The starting design is a 64-residue minibinder aimed at Mediator of RNA polymerase II transcription subunit 18 from Pleistophoridae.

Target sequence: MCDLNFYSFMNSSYPLIMMNPLLECALYSYTMETALLHDKLMDLKFKKKDLHIHRKLYKKDGHIVVHDIKNKKLVNKSEPDHNRNRSVIACRINVMDIIECHNVNTFMQEMGYTYCEELVLDGYKYYKGNLTIDLLKVEDKVEYVVHAYLWTTDLQEGEFILTNLSNEISEIIQLTKI

Starting binder: MKRPKLESEIIPKPGGYIELKVRIDGEAYNEEVKEFTRVLALQFTDPQEFLKAYAEFEERRRRR

This is the structural model for those sequences.
């Protein structure tokens, strides 16, 4: 009923668009049962592709920003909320696409971030819609890290989807908030 | 030798969130680029203040 007033106010140089925060909802596990998990995920109609991660991590005041070098993105992931009643880990996500930048490290330093480390990891990505399961190989271990997640602005939807997944695969692995 | 130039665009996404596209042309930062970079950093730490600061910075640039 007052959307036109909202647009008129935007012309006064103040953005009034209230943004829903983008959240990552997630659950985790460690497993050696990769063959059984694979078979179950295929039965559940997930698609699969090889996963290669090359990331540089930067840190400021409890925030970690990941430079995804291949995809030219800076991704912020907040600390998880501390709501013990929540069935999943929920973190706020912000994305900056770096179309062109001569020196991303200088850009990050000017934003106040300190370089931490570089990660190069291999594994597998299973996906169905926006629901994703990354299996990441842990160096010097037979176990894979299981990262089940989705990005959504609807926390209840995220909780529902991950809880259903957890139940569907519980005979093979136990997804947890840890 | 070109002076650095920072350009950005707010991209609305389905679900009501935003992403930024950023282009930085140049190797050294002048004061304007440093100021804009600090405004962009608010997206990561204080999204409500980011929107306000971004709009104020863009308004100042239009008036030049």
């Amino acid at each position: 009923m007052c959307d036109l007033n909202f647009y008129s106010f935007m012309n006064s140089s103040y953005p009034l668009i209230m943004m829903n925060p983008l959240l990552e909802c997630a659950l985790y596990s460690y497993t050696m049962e990769t063959a059984l998990l694979h078979d179950k995920l295929m039965d559940l109609k997930f698609k699969k592709k090889d996963l290669h991660i090359h990331r540089k991590l930067y840190k400021k005041d409890g925030h970690i920003v990941v430079h995804d070098i291949k995809n030219k993105k800076l991704v912020n992931k907040s600390e998880p909320d501390h709501n013990r009643n929540r069935s999943v880990i929920a973190c706020r996500i912000n994305v900056m696409d770096i179309i062109e930048c001569h020196n991303v490290n200088t850009f990050m330093q000017e934003m106040g971030y300190t370089y931490c480390e570089e990660l190069v990891l291999d594994g597998y990505k299973y996906y169905k819609g926006n629901l994703t399961i990354d299996l990441l190989k842990v160096e010097d271990k037979v176990e894979y890290v299981v990262h089940a997640y989705l990005w959504t602005t609807d926390l209840q939807e995220g909780e529902f989807i991950l809880t259903n997944l957890s139940n569907e695969i519980s005979e093979i692995i136990q997804l947890t908030k840890i | 030798m070109k002076r650095p130039k920072l350009e950005s665009e707010i991209i609305p996404k389905p679900g009501g969130y935003i992403e930024l596209k950023v282009r930085i042309d140049g190797e050294a930062y002048n004061e304007e680029v440093k100021e804009f970079t600090r405004v962009l950093a608010l997206q990561f730490t204080d999204p409500q203040e980011f929107l306000k600061a971004y709009a104020e910075f863009e308004e100042r640039r239009r008036r030049r």

The binder's second strand runs alongside a target strand, with Leu20, Val22 and Ile24 making backbone hydrogen bonds along the target's Val95 to Glu100 stretch. Its first helix rests against the target's Phe107, Glu110 and Met111, and ends with Phe44 nestled among several target side chains. All structures and binding effects here come from computation rather than experiment. Each mutant is made from, and compared with, the best design so far, called the incumbent.

What does Tyr17→His do on the binder's second strand?

Result: The mutation is predicted to be tolerated, with no gain, so Tyr17 stays. Both rings lie against the target's Leu22 and Thr153, suggesting that a smaller, more polar ring covers this spot adequately.

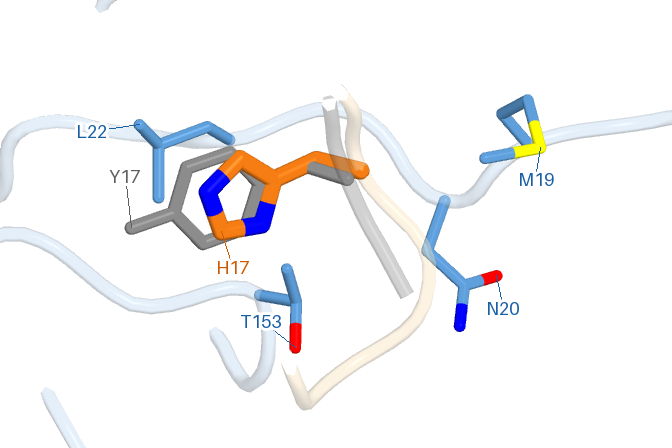
Tyr17→His near target Leu22 and Thr153, with the old side chain gray, the new one orange and target residues blue. Here and below, any dashes link polar atoms that lie close in one sampled model; some don't hold up in repeat predictions, and the text doesn't count them.

How does Glu27→Ala fare in the loop after that strand?

Result: Predicted affinity decreases. Glutamate rests against the target's His102, which alanine hardly reaches. Contacts shift elsewhere too, but the loop probably benefits from the longer, polar side chain.

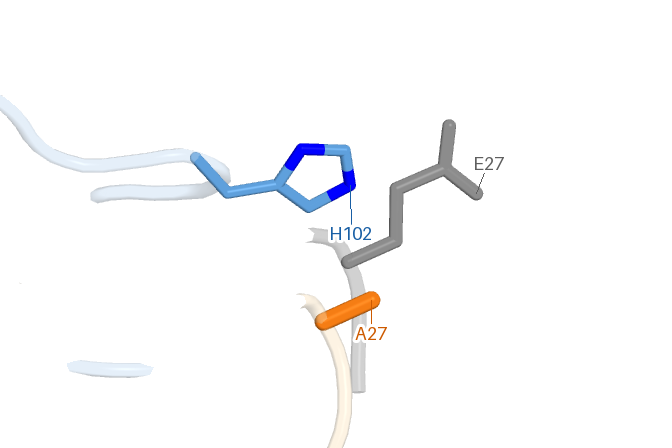
Glu27→Ala beside target His102.

What about Arg23→Met, back on the second strand?

Result: Predicted affinity is much lower. Arginine lies against the target's Glu100 and forms a salt bridge with it, while neutral methionine only grazes Ile99 and Glu100 of the target. Packing and charge pairing vanish together, so this mutant cannot tell us which matters.

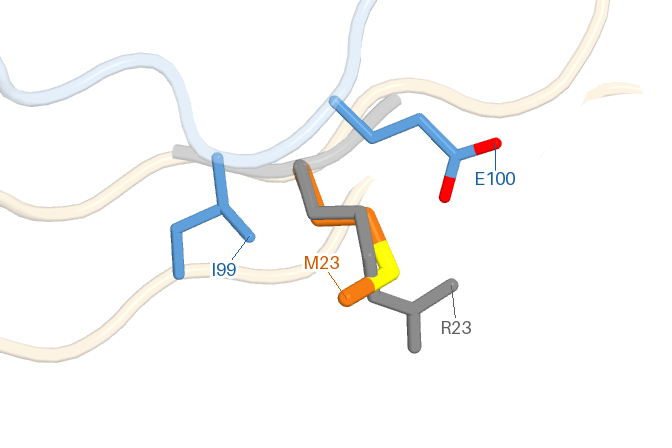
Arg23→Met with target Ile99 and Glu100.

What happens next door with Val22→Tyr?

Result: This is predicted to diminish binding sharply. Valine touches the target's Met96, and its backbone pairs with target Asp97 and Ile99. The mutant yields no reliable pose, so its contacts are unknown, though a large ring plausibly crowds the paired strands.

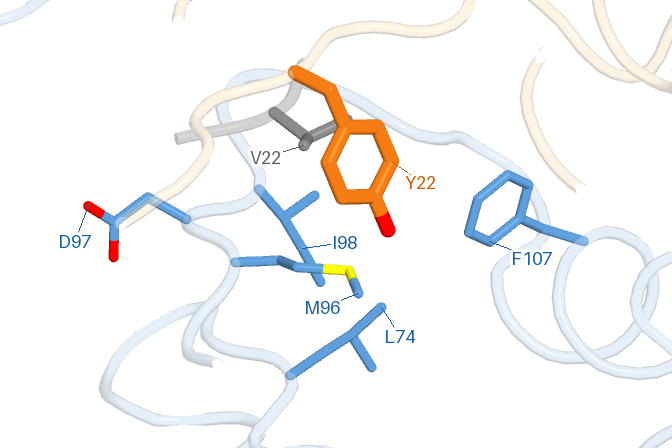
Val22→Tyr among target Met96, Asp97, Ile98 and Phe107.

On the binder's first helix, what is the effect of Thr37→His?

Result: The change is predicted to be very damaging. Threonine sits against the target's Phe107 and Glu110, whereas histidine meets Phe107 and Met111. The binder's Lys34 and Arg38 also lose hold of target Glu110, so the bulkier ring may unseat the helix.

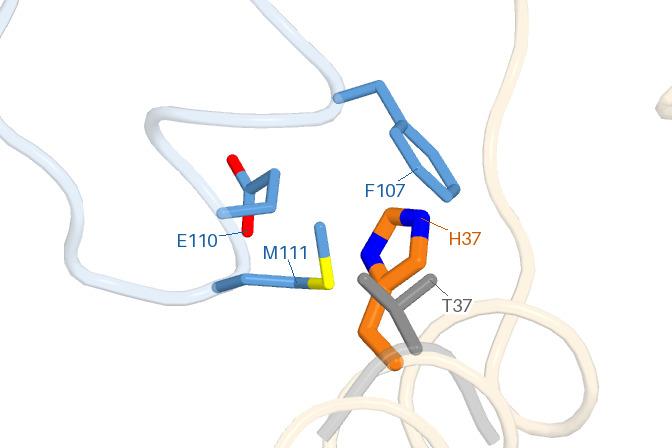
Thr37→His with target Phe107, Glu110 and Met111.

Where does Asp25→Ser, at the end of the second strand, lead?

Result: It is predicted to boost binding, and this mutant becomes the incumbent. Aspartate holds a negative charge close to the target's Glu100. Neutral serine scarcely contacts that residue, so the benefit probably comes from relieving repulsion.

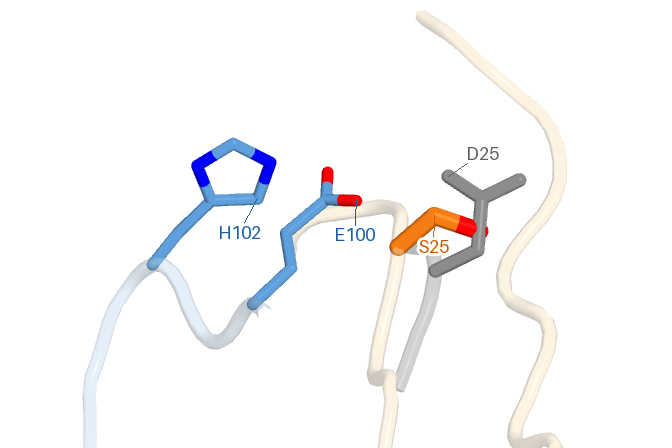
Asp25→Ser near target Glu100 and His102.

How does Glu19→Ala play out on the same strand?

Result: Predicted affinity falls steeply. Glutamate also sits near a like charge, the target's Asp97, but it packs against target Val95 as well. Alanine makes little contact with either, and the binder's Gln43 and Phe44 lose backbone hydrogen bonds to the target. The lost packing seems to outweigh any electrostatic relief.

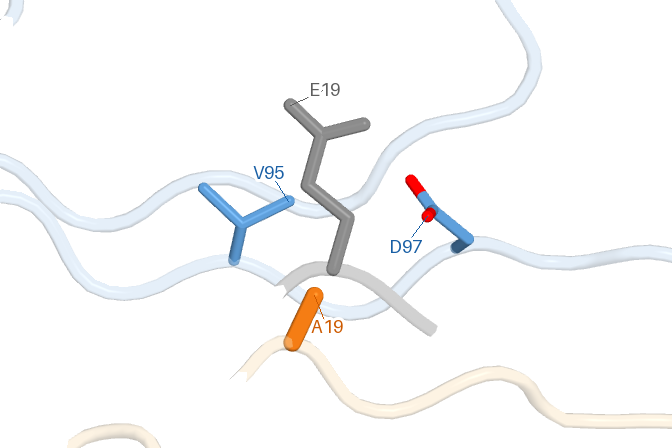
Glu19→Ala with target Val95 and Asp97.

What does Leu40→Asn do in the first helix?

Result: It is predicted to diminish binding greatly. Leucine only brushes the target's Met96 and Phe107, and asparagine brushes Met96 alone. However, the binder's Phe44 loses contact with target Val65 and Tyr113. A polar amide in these greasy surroundings may disturb how the helix sits.

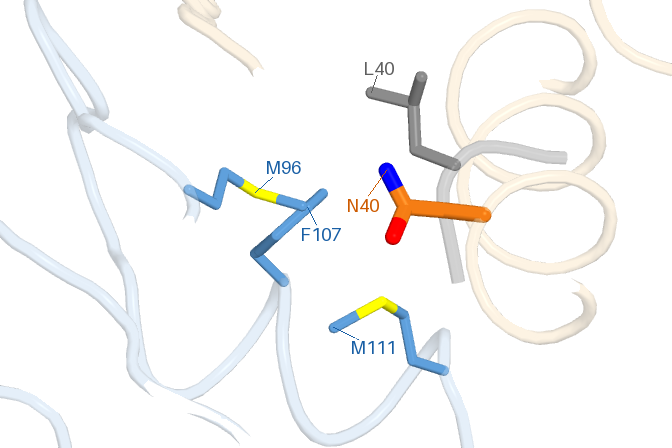
Leu40→Asn near target Met96, Phe107 and Met111.

Returning to binder position 37, what comes of Thr37→Trp?

Result: Predicted affinity is lower. Tryptophan reaches the target's Leu74, Ile98, Phe107 and Met111, but the pose shifts. Despite new hydrogen bonds elsewhere, the binder's Lys34 and Arg38 again let go of target Glu110. Both rings tried here suggest that extra bulk comes at the expense of the helix's fit.

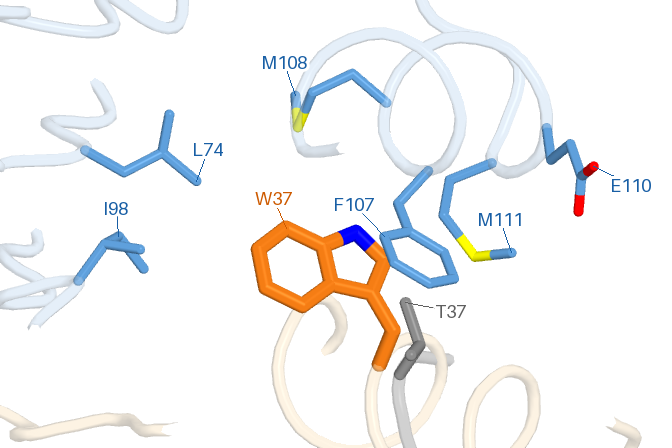
Thr37→Trp among target Leu74, Ile98, Phe107, Glu110 and Met111.

And Gly16→Tyr, at the start of the second strand?

Result: The mutation is predicted to be damaging. In the incumbent, glycine lightly touches the target's Met19 and Asn20. Tyrosine makes a backbone hydrogen bond with that Asn20, but the binder's Glu19 comes off target Val95. Glycine's flexibility may help the strand settle.

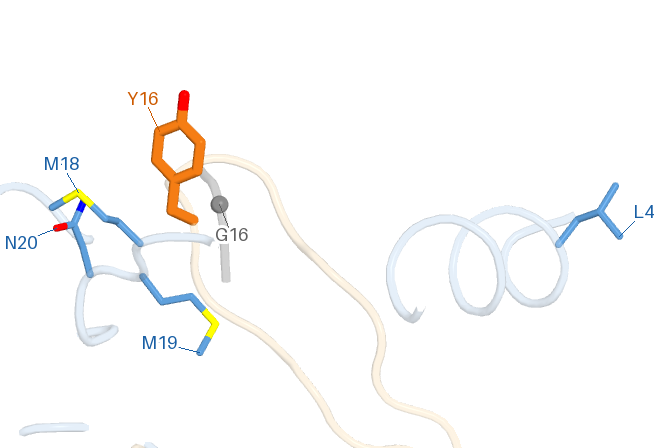
Gly16→Tyr near target Met18, Met19 and Asn20.

What follows from Lys34→Asn in the first helix?

Result: Predicted affinity decreases markedly. Both side chains contact the target's Glu110, although only lysine complements its charge. Farther along, the binder's Gln43 and Phe44 lose backbone hydrogen bonds to the target. Charge or asparagine's weaker taste for helices could be responsible, but the contacts do not settle it.

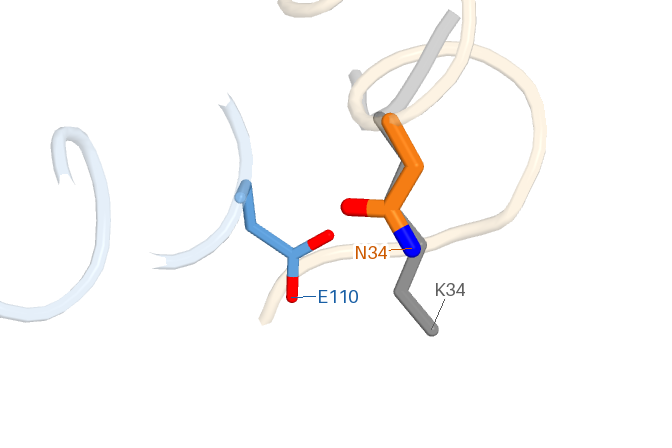
Lys34→Asn beside target Glu110.

What difference does one hydroxyl make in Phe44→Tyr?

Result: It is predicted to be severely damaging. The binder's phenylalanine packs among the target's Val65, Asn76, Asn94, Met96, Met111 and Tyr113. Tyrosine keeps both asparagines, hydrogen bonding to Asn76, and meets target His63, but abandons the hydrophobic partners. The pocket apparently has no comfortable place for a hydroxyl.

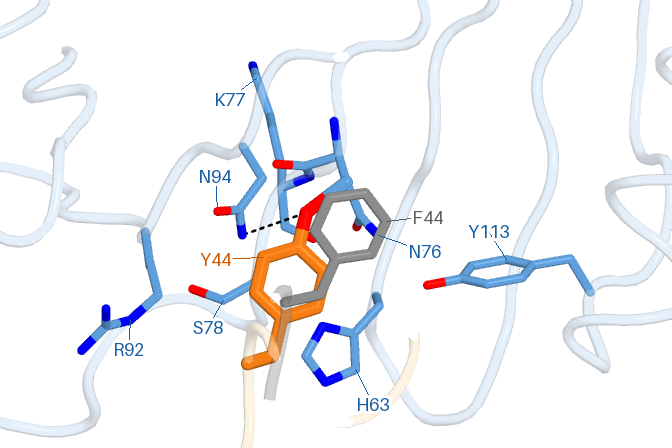
Phe44→Tyr near target His63, Asn76, Asn94 and Tyr113, with the old binder laid onto the new pose.

How does Arg23→Leu compare with the incumbent?

Result: Predicted affinity is essentially unchanged, and Arg23 stays. Leucine gives up the salt bridge but, like arginine, packs against the target's Ile99 and Glu100. Methionine, tried before Ser25 was in place, hardly touched them. Close packing may therefore matter more here than positive charge.

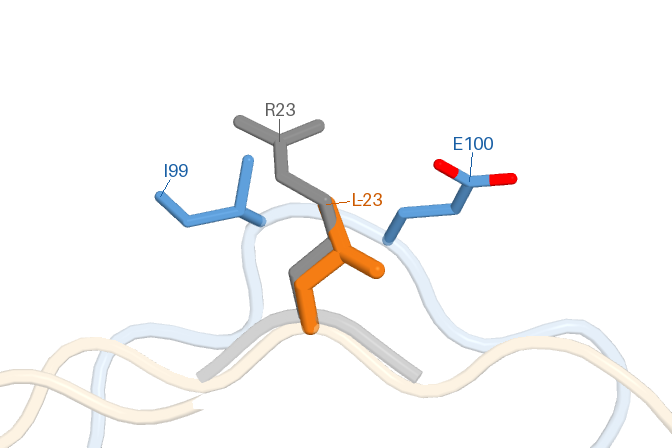
Arg23→Leu with target Ile99 and Glu100.

What about Ile10→Gln, on the binder's first strand?

Result: Predicted affinity is far lower. Neither side chain makes steady contact with the target, and only a backbone hydrogen bond from the binder's Phe44 to target Arg92 is lost. The interface explains little here, but isoleucine may support the binder's own fold.

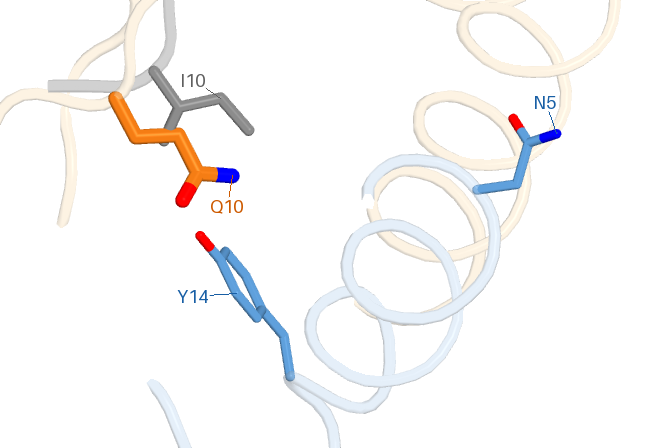
Ile10→Gln with target Asn5 and Tyr14.

What does Gln43→Phe bring to the end of the first helix?

Result: It is predicted to be advantageous, and the mutant becomes the incumbent. Glutamine touches the target's Asn94 and takes part in hydrogen bonds with Asn94 and Val95. Phenylalanine instead packs against both. The binder's Phe44 gains target Leu74 while losing Tyr113 and its backbone hydrogen bonds. Covering this strand with a nonpolar ring seems to repay those losses.

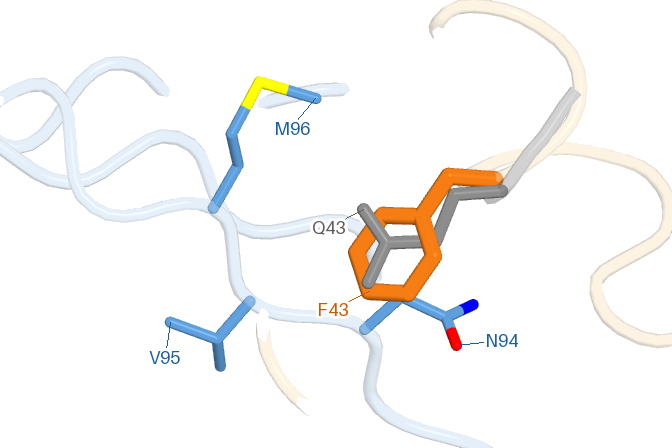
Gln43→Phe with target Asn94, Val95 and Met96.

The best design overall carries Asp25→Ser and Gln43→Phe. Its interface is confidently modelled, and its predicted affinity is much higher than that of the start.

Final binder: MKRPKLESEIIPKPGGYIELKVRISGEAYNEEVKEFTRVLALFFTDPQEFLKAYAEFEERRRRR

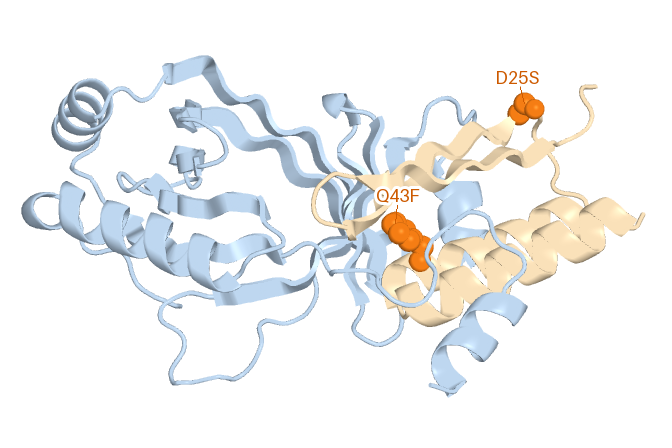
The final complex, with the target pale blue, the binder pale orange and the Asp25→Ser and Gln43→Phe side chains as orange spheres.

For this target, the predictions favor a binder strand paired along the target's Val95 to Glu100 stretch, with compact Val22 at its center and flexible Gly16 at its start. Binder position 23 needs to pack closely, as arginine and leucine do, while position 17 accepts tyrosine or histidine. Neutral serine is preferred to aspartate at binder position 25, near target Glu100. Trimming acidic residues is no general rule, though, since the binder's Glu19 and Glu27 both outperform alanine, probably by reaching target Val95 and His102.

On the binder's helix, the predictions favor phenylalanines at 43 and 44, the first covering target Asn94 and Val95 and the second filling the pocket lined by target Val65, Met96 and Met111. They also favor small Thr37 against target Phe107, with Lys34 beside target Glu110. The changes to avoid are rings at binder positions 16, 22 and 37, a hydroxyl on Phe44, and polar amides in place of the binder's Ile10 and Leu40, even though those two make little or no contact with the target.